Designing a nanobody against ribosomal protein uL22

The target is large ribosomal subunit protein uL22 from Spirochaetota: MEAKKGYKAVAKNLPMSPTKIRPIANNLRKRPVVEAVAILETLPNKGAGFLKKVIESATANALFQNSKLDEEMLYIKELLVDGGPIQKRIWPRSRGKADRLLKRSSHISVVVDEIGNTGE

The starting nanobody, numbered sequentially along its chain, is: QVQLVESGGGLVQAGGSLRLSCAASGSISSINLMGWYRQAPGKQRELVAAINSDGIIRYADSVKGRFTLSRDNAKNTVYLQMNSLKPEDTAVYYCNVYPSRRYWGQGTQVTVSS

A model of the two together, with the target as the first chain:
């Protein structure tokens, strides 16, 4: 039986497909927050930027709610990347050609928690 | 890199007031948390007041009603108005900001004489 603990942040309707974010997210789970942020800072793509911002927000919530915490005491307990709304657009072109455009979105949910609460 | 410029500390009589100021500069895209901590001799550093990105403010119980935290987002500056000062408020006050890691000011001495 698990008890839900930790500090959460969510980013919704991010303008990126979840399939582009998930491979990065998969390598971050259970890492210390400072390590995860350092990894993300080395990555040039937008998906890493979105993940970094949500992780920083969750960390800030933890530091705000418990004044005895530092970011070095926190790890990524949960990291979920879900599909958001899909916006379908048809781009009519001259000469009878039409382009199909799918604008995918993502939701990122992060829970950070104190490293001593993990069980490893 | 982020630099913090603190000002406003000093010596004051009990019952008096001081206003601390901390301006953050450098390569800052956003600041998720700003605030003030203090450390008296022989004691652990403690939170005085903090403001998050939503504008919600927390105060230590010992300063509620006497201290007021405010922020100017355009200048990335946080202010601590300290009223009704007590000798127990004597400490070094540190500005703290969190964009992607914590940055600390150099500290400013606040001394409240009885």
């Amino acid at each position: 039986m698990e008890a839900k603990k930790g500090y959460k942040a969510v980013a919704k309707n991010l303008p990126m497909s979840p399939t582009k974010i998930r491979p990065i997210a998969n390598n971050l789970r259970k890492r210390p927050v400072v390590e995860a942020v350092a990894i993300l800072e080395t990555l040039p793509n937008k998906g890493a930027g979105f993940l970094k911002k949500v992780i920083e927000s969750a960390t800030a919530n933890a530091l705000f709610q418990n004044s005895k915490l530092d970011e070095e005491m926190l790890y990524i307990k949960e990291l979920l990347v879900d599909g958001g709304p899909i916006q379908k657009r048809i781009w009519p072109r001259s000469r009878g050609k039409a382009d199909r455009l799918l604008k995918r979105s993502s939701h990122i949910s992060v829970v950070v928690d104190e490293i001593g609460n993990t069980g490893e | 890199q982020v630099q913090l410029v603190e000002s406003g500390g000093g010596l004051v009589q009990a019952g008096g007031s001081l206003r601390l100021s901390c301006a953050a500069s450098g390569s800052i895209s956003s600041i998720n948390l700003m605030g003030w901590y203090r450390q008296a001799p022989g004691k652990q550093r403690e939170l005085v007041a903090a403001i998050n990105s939503d504008g919600i403010i927390r105060y230590a119980d010992s300063v509620k009603g006497r201290f007021t935290l405010s922020r100017d987002n355009a200048k990335n500056t946080v202010y601590l108005q300290m009223n009704s000062l007590k000798p127990e408020d004597t400490a070094v006050y540190y500005c703290n900001v969190y964009p992607s890691r914590r940055y600390w000011g150099q500290g400013t001495q606040v001394t409240v004489s009885s």

Every structure here, and every gain, loss or tie, is computed rather than measured.

Candidate 1. Problem: Should I prioritize a binder with Asn32→Asp and Tyr98→Glu? Solution: No; predicted binding falls sharply. In the starting design, our first reference, Asn32 in CDR1 touches target Ala60, and Tyr98 in CDR3 covers target Thr59, Ala60, Leu63 and Glu71. The candidate has no reliable pose, perhaps because two negative charges suit this largely nonpolar patch poorly.

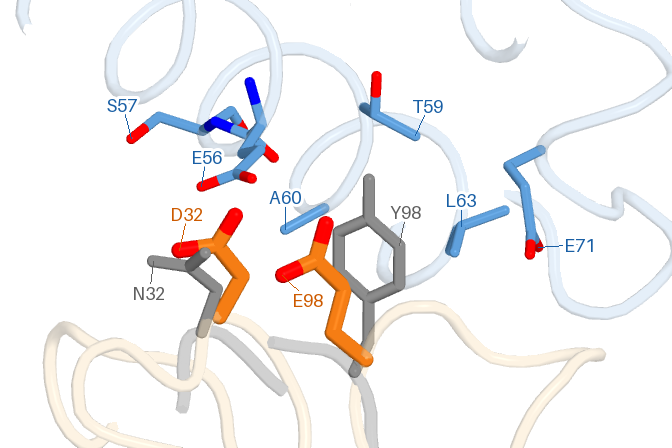
Asn32→Asp and Tyr98→Glu overlaid on the reference pose near target Ala60 and Leu63, with old side chains gray, new ones orange and target residues blue. Only one of the repeated predictions is pictured each time, with dashes for its possible hydrogen bonds; the description keeps to bonds found in a majority of the models.

Candidate 2. Problem: Do Ala50→Leu and Ile56→Glu help or hurt? Solution: They help, the prediction says. Both CDR2 positions touch target Phe64 before and after, and leucine plausibly fills more space against its ring. Binder Leu33 also gains target Ala60, while binder Tyr98 loses target Glu71. This becomes the reference.

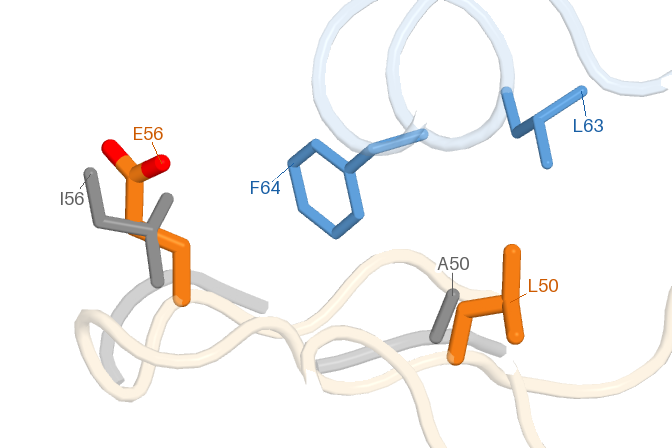
Ala50→Leu and Ile56→Glu beside target Leu63 and Phe64.

Candidate 3. Problem: Would you expect Arg58→Tyr and Arg101→Ser to loosen the binder's hold? Solution: Yes, the modelled hold is far looser. Arg58 in CDR2 lies against target Phe64 and hydrogen-bonds to the backbone of target Phe64 and Gln65, whereas Arg101 in CDR3 only grazes the target. No dependable pose remains, and losing Arg58 seems the likelier cause.

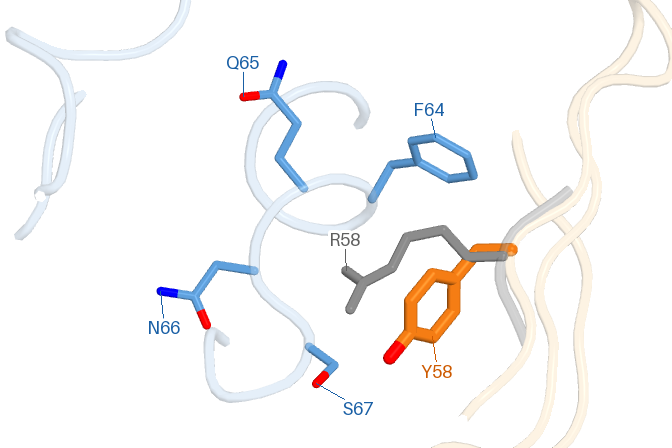
Arg58→Tyr overlaid on the reference pose near target Phe64 and Gln65.

Candidate 4. Problem: Are Ile28→Thr and Asn32→Leu worth prioritizing? Solution: Yes; predicted binding rises. Position 28 in CDR1 makes no lasting contact either way. Leu32 keeps target Ala60 and adds target Glu56, which binder Pro99 now also meets. Fuller nonpolar packing along the helix is a plausible explanation. Both substitutions enter the reference.

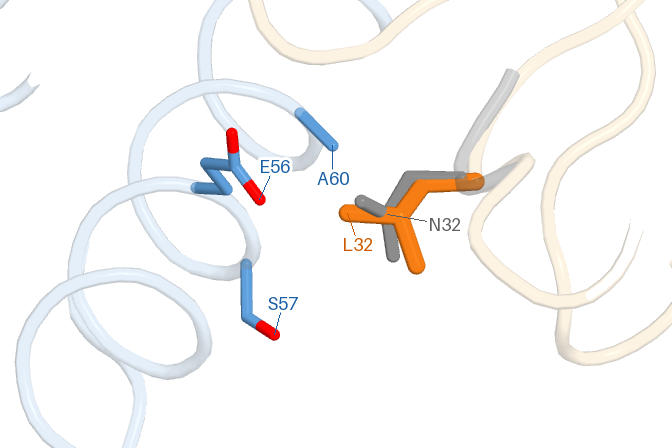
Asn32→Leu beside target Glu56, Ser57 and Ala60.

Candidate 5. Problem: Do Leu32→Ser and Arg58→Leu help or hurt? Solution: They hurt predicted binding badly. Ser32 loses target Glu56 and only brushes target Ala60. Leu58 still meets target Phe64, but its side chain cannot form arginine's hydrogen bonds. A new backbone hydrogen bond from binder Ser100 to target Glu56 apparently cannot compensate.

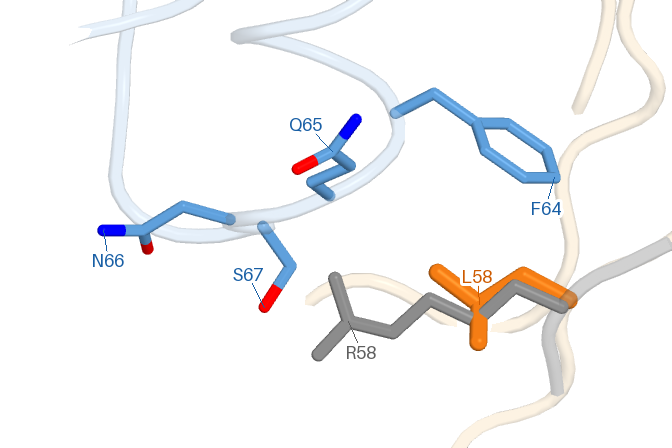
Arg58→Leu beside target Phe64 and Gln65.

Candidate 6. Problem: Would you expect Asn52→Trp and Pro99→Asn to loosen the hold? Solution: Yes, greatly, in the model. In the reference, Asn52 in CDR2 rests on target Phe64 and Pro99 in CDR3 on target Glu56. The candidate cannot be placed with confidence; tryptophan may be too bulky beside Phe64.

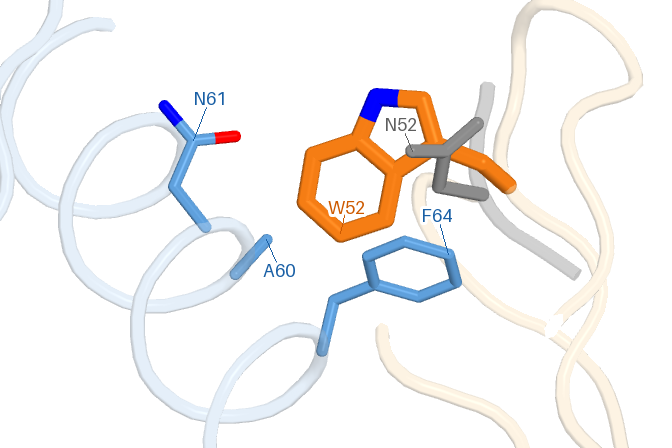
Asn52→Trp overlaid on the reference pose near target Ala60, Asn61 and Phe64.

Candidate 7. Problem: Should I prioritize Arg58→Gly, Tyr98→Leu, Ser100→Asn and Arg102→Tyr? Solution: No; computed binding drops steeply. Arg102 in CDR3 makes a salt bridge with target Asp70 and hydrogen bonds involving target Leu69 and Glu71. Its charge disappears along with the Arg58 side chain and the Tyr98 ring, while Ser100 was only marginally involved. With no trustworthy pose, blame cannot be divided.

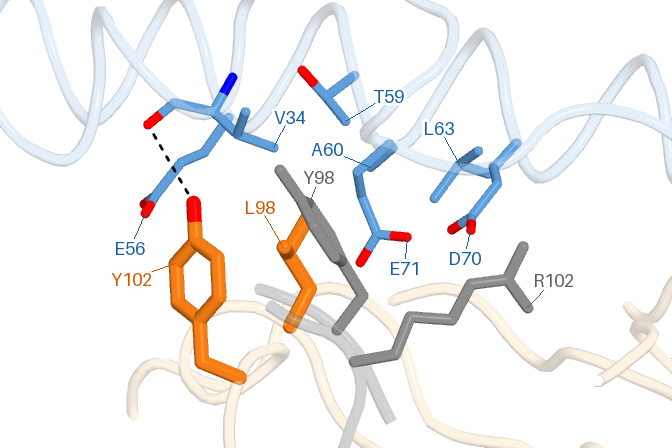
Tyr98→Leu and Arg102→Tyr near target Leu63, Asp70 and Glu71.

Candidate 8. Problem: Do Ser53→Ala, Pro99→Ala, Ser100→Gly and Arg102→Gln help or hurt? Solution: Together they help predicted binding. Gln102 trades the salt bridge for a hydrogen bond to target Asp70, loses the bond to target Leu69, keeps its backbone bond to target Glu71 and rests on target Leu63. Position 53 stays clear of the target, Gly100 skims it, and binder positions 98 and 99 lose target Glu56. These contacts do not clearly explain the gain. All four substitutions join the reference.

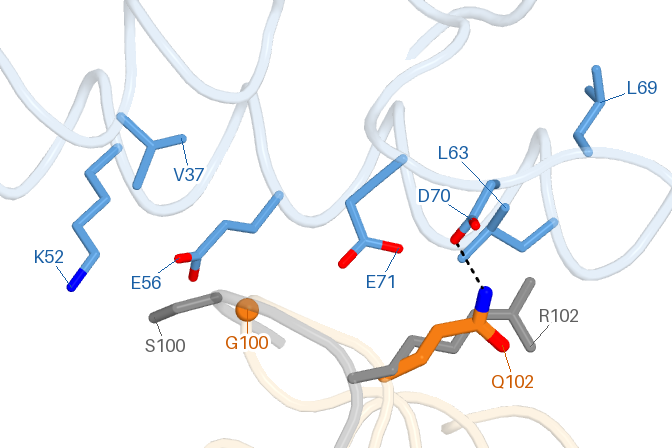
Arg102→Gln and Ser100→Gly near target Glu56, Leu63 and Asp70.

Candidate 9. Problem: Would you expect Arg58→Ser and Gly100→Ala to loosen the hold? Solution: Yes, the predicted hold weakens greatly. Ala100, like glycine, hardly meets the target. Ser58 still touches target Phe64 but lacks arginine's hydrogen bonds to the target backbone, probably because it is too short. Binder Gln102 also loses its bond to target Asp70.

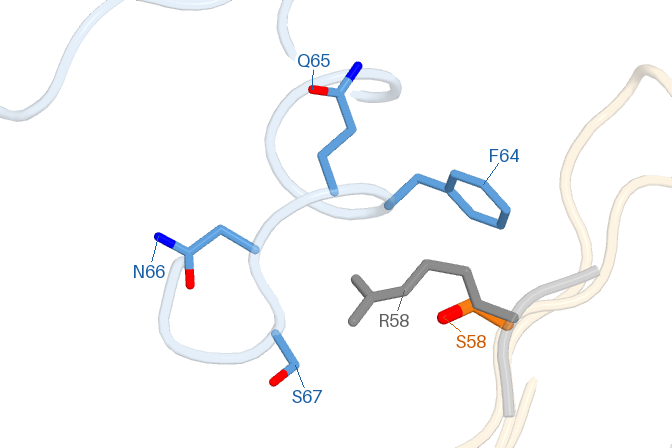
Arg58→Ser beside target Phe64 and Gln65.

Candidate 10. Problem: Do Tyr98→Leu and Gly100→Asp deserve priority? Solution: No; predicted binding is much weaker. Leu98 retains tyrosine's contacts with target Thr59, Ala60 and Leu63, though it may cover them less fully. Asp100 puts a negative charge close to target Glu41, where glycine had none, so repulsion may contribute.

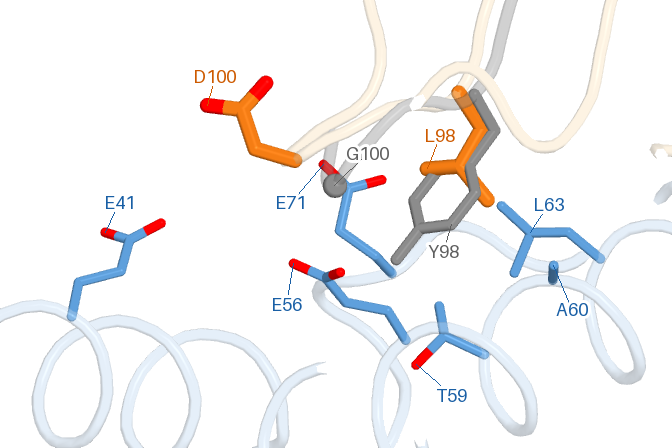
Tyr98→Leu and Gly100→Asp near target Glu41, Ala60 and Leu63.

Candidate 11. Problem: Do Asn52→His, Arg58→Gln, Tyr98→Arg and Arg101→His help or hurt? Solution: They hurt severely in the prediction. Arg101 is peripheral, but the other changes alter two partners of target Phe64 and replace the ring over target Leu63 with a charge. No convincing pose emerges, and no single cause can be picked out.

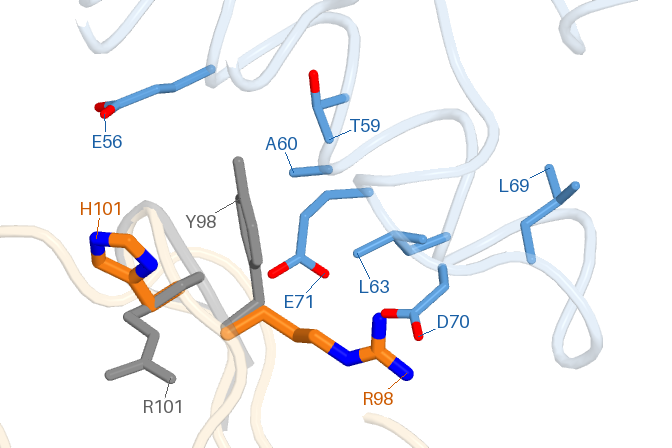
Tyr98→Arg and Arg101→His overlaid on the reference pose near target Leu63 and Glu71.

Candidate 12. Problem: Would you expect Leu32→Tyr and Asn52→Met to loosen the hold? Solution: Yes, the computed hold is much looser. Leu32 fits against target Glu56 and Ala60, and Asn52 against target Phe64. Both replacements are longer and may crowd the helix, though without a reliable pose this is conjecture.

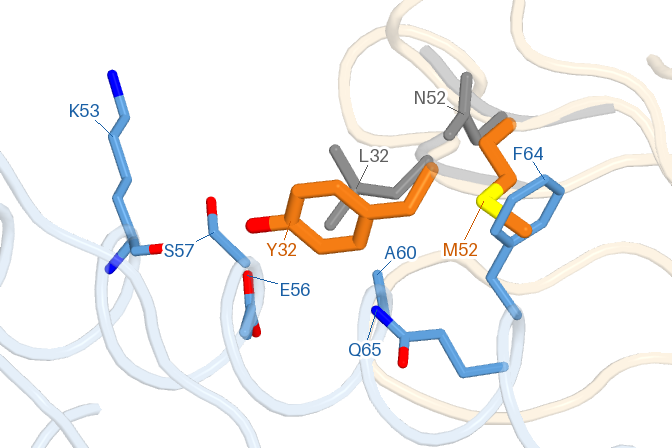
Leu32→Tyr and Asn52→Met overlaid on the reference pose near target Glu56, Ala60 and Phe64.

Candidate 13. Problem: Should I prioritize Leu33→Ala, Ile51→Val, Arg58→Ile and Tyr98→Trp? Solution: No; predicted binding falls a long way, and the pose becomes uncertain. Leu33 in CDR1 spans target Ala60, Leu63 and Phe64, which alanine probably cannot do. Ile51 only grazes the target, but the loss of Arg58's hydrogen bonds and the larger ring at 98 could also matter.

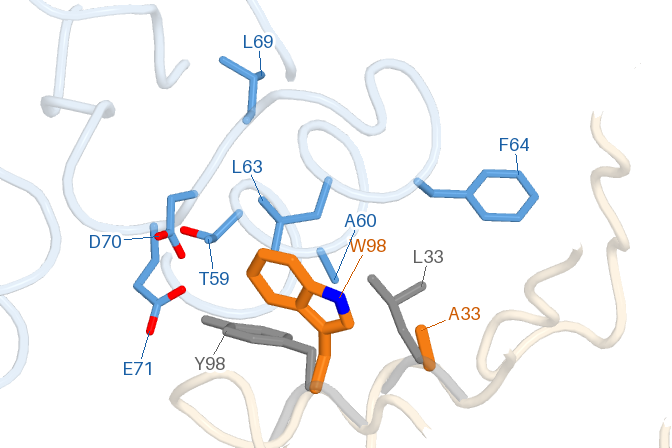
Tyr98→Trp and Leu33→Ala overlaid on the reference pose near target Ala60, Leu63 and Phe64.

Candidate 14. Problem: Do Leu50→Phe and Asn52→Lys help or hurt? Solution: They are predicted to hurt considerably. Both original residues lie against target Phe64, and the candidate finds no dependable pose. The space around that ring may not admit a second ring or a long, charged side chain.

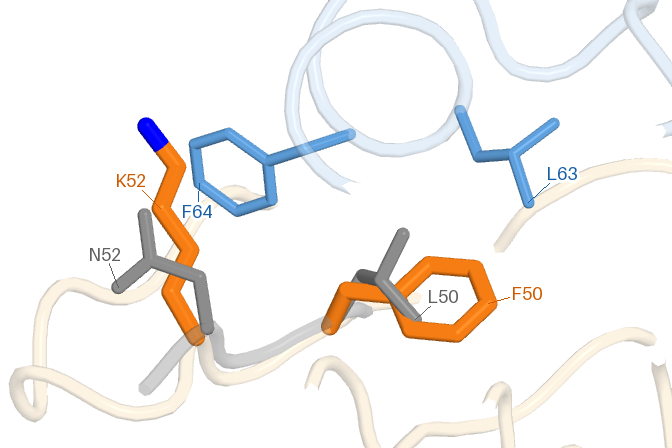
Asn52→Lys and Leu50→Phe overlaid on the reference pose near target Leu63 and Phe64.

Candidate 15. Problem: Would you expect Arg58→Tyr and Tyr98→Asp to loosen the hold? Solution: Yes, drastically, according to the model, which cannot place the binder confidently. Tyrosine probably cannot reproduce arginine's bonds to the backbone of target Phe64 and Gln65, and aspartate offers little nonpolar surface to target Ala60 and Leu63.

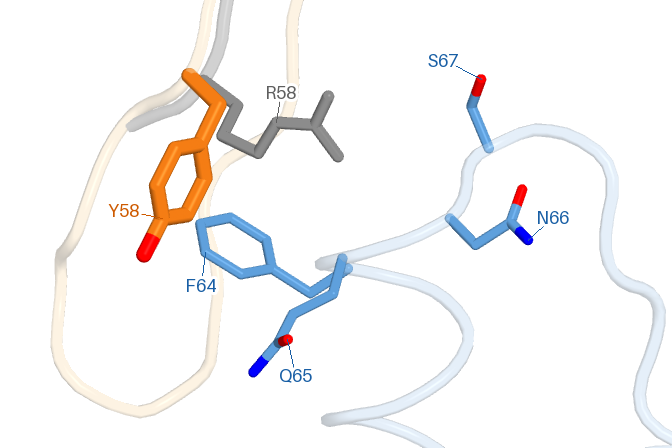
Arg58→Tyr overlaid on the reference pose near target Phe64 and Gln65.

Candidate 16. Problem: Are Leu33→Val, Asn52→Phe, Glu56→Val and Tyr98→His worth prioritizing? Solution: No; expected binding drops sharply, with no credible pose. Binder positions 33, 52 and 56 all border target Phe64, while 98 covers target Leu63. Shortening 33, enlarging 52 and putting a smaller, polar ring at 98 could each spoil the fit.

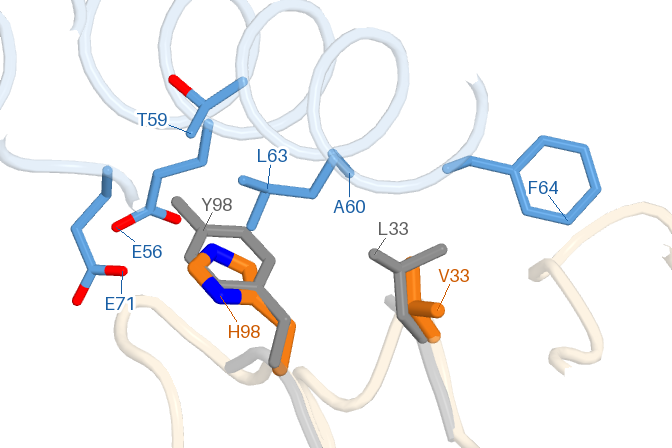
Tyr98→His and Leu33→Val overlaid on the reference pose near target Ala60, Leu63 and Phe64.

Candidate 17. Problem: Do Ile57→Val and Tyr98→Phe help or hurt? Solution: Neither; predicted binding is about the same. Position 57 in CDR2 only skims target Phe64 either way. Phe98 keeps target Thr59, Ala60 and Leu63 and adds target Glu71, suggesting that tyrosine's ring matters more than its hydroxyl. The reference stays.

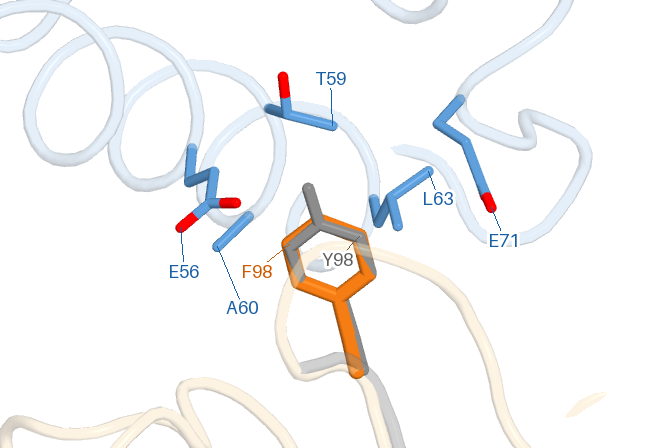
Tyr98→Phe beside target Thr59, Ala60, Leu63 and Glu71.

Candidate 18. Problem: Would you expect Tyr98→Arg and Gly100→Tyr to loosen the hold? Solution: Yes, the predicted hold is far weaker. Arg98 gains a salt bridge with target Glu71 but gives up target Thr59 and Ala60. Tyr100 now rests on target Val37 and Glu56, while binder Gln102 loses target Leu63. The new contacts apparently cannot replace the central packing.

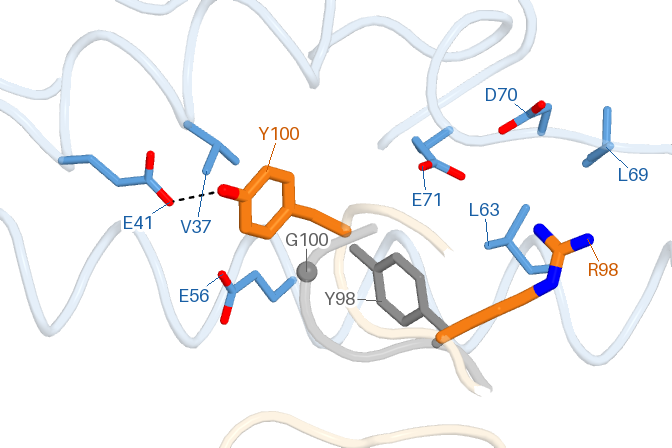
Tyr98→Arg and Gly100→Tyr near target Val37, Glu56, Leu63 and Glu71.

Candidate 19. Problem: Should I prioritize Glu56→Ile and Gln102→Arg? Solution: There is no particular reason to; predicted binding is essentially unchanged. Binder position 56 touches target Phe64 either way, and Arg102 restores the salt bridge with target Asp70 and the bond to target Leu69's backbone. Unless their effects cancel, these reversions suggest that the earlier gains came from accompanying substitutions, such as Ala50→Leu. The reference stays.

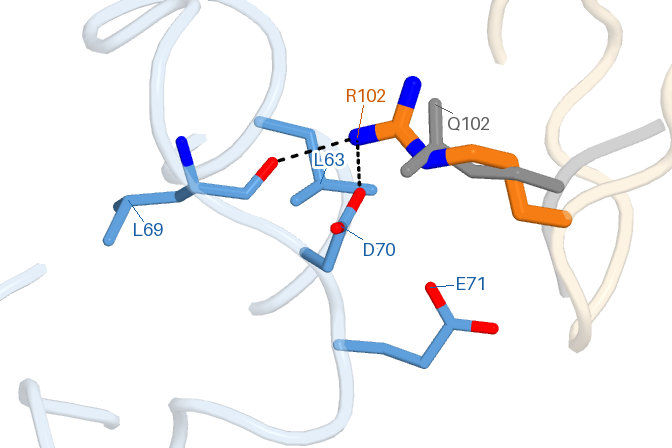
Gln102→Arg beside target Leu63, Leu69, Asp70 and Glu71.

The best design is candidate 8, which carries Ile28→Thr, Asn32→Leu, Ala50→Leu, Ser53→Ala, Ile56→Glu, Pro99→Ala, Ser100→Gly and Arg102→Gln. It has a confidently modelled interface and is predicted to bind far better than the start: QVQLVESGGGLVQAGGSLRLSCAASGSTSSILLMGWYRQAPGKQRELVALINADGEIRYADSVKGRFTLSRDNAKNTVYLQMNSLKPEDTAVYYCNVYAGRQYWGQGTQVTVSS

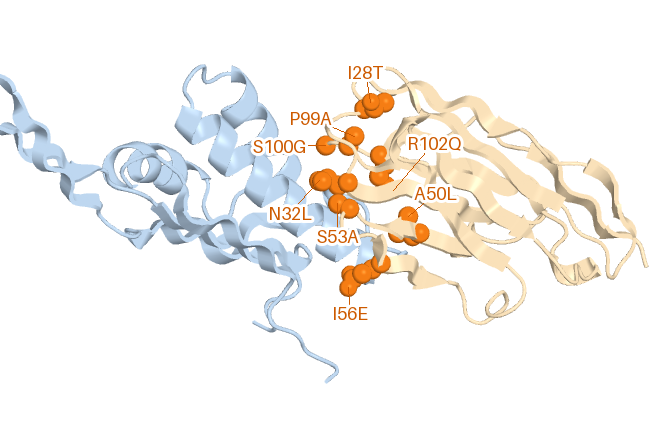
The final complex, with the target pale blue, the binder pale orange and side chains that differ from the start as orange spheres.

The predictions favor close nonpolar packing on the target helix bearing Ala60, Leu63 and Phe64. On the binder, that means leucines at 32, 33 and 50, a compact asparagine at 52, and tyrosine or phenylalanine at 98. They also favor binder Arg58, which hydrogen-bonds to the target backbone at the helix's end; every candidate replacing it fares far worse. At the following target loop, binder Tyr37 and Leu47 rest on target Ser67, and glutamine or arginine at binder position 102 engages target Asp70 and Glu71. Binder position 56 appears to accept glutamate or isoleucine.

The predictions disfavor shrinking binder residue 33, enlarging 52, placing aromatic rings at 32 or 50, putting a charge at 98, and bringing an acidic side chain at 100 near target Glu41. Because every candidate combines substitutions, each of these preferences is an inference from the overall pattern.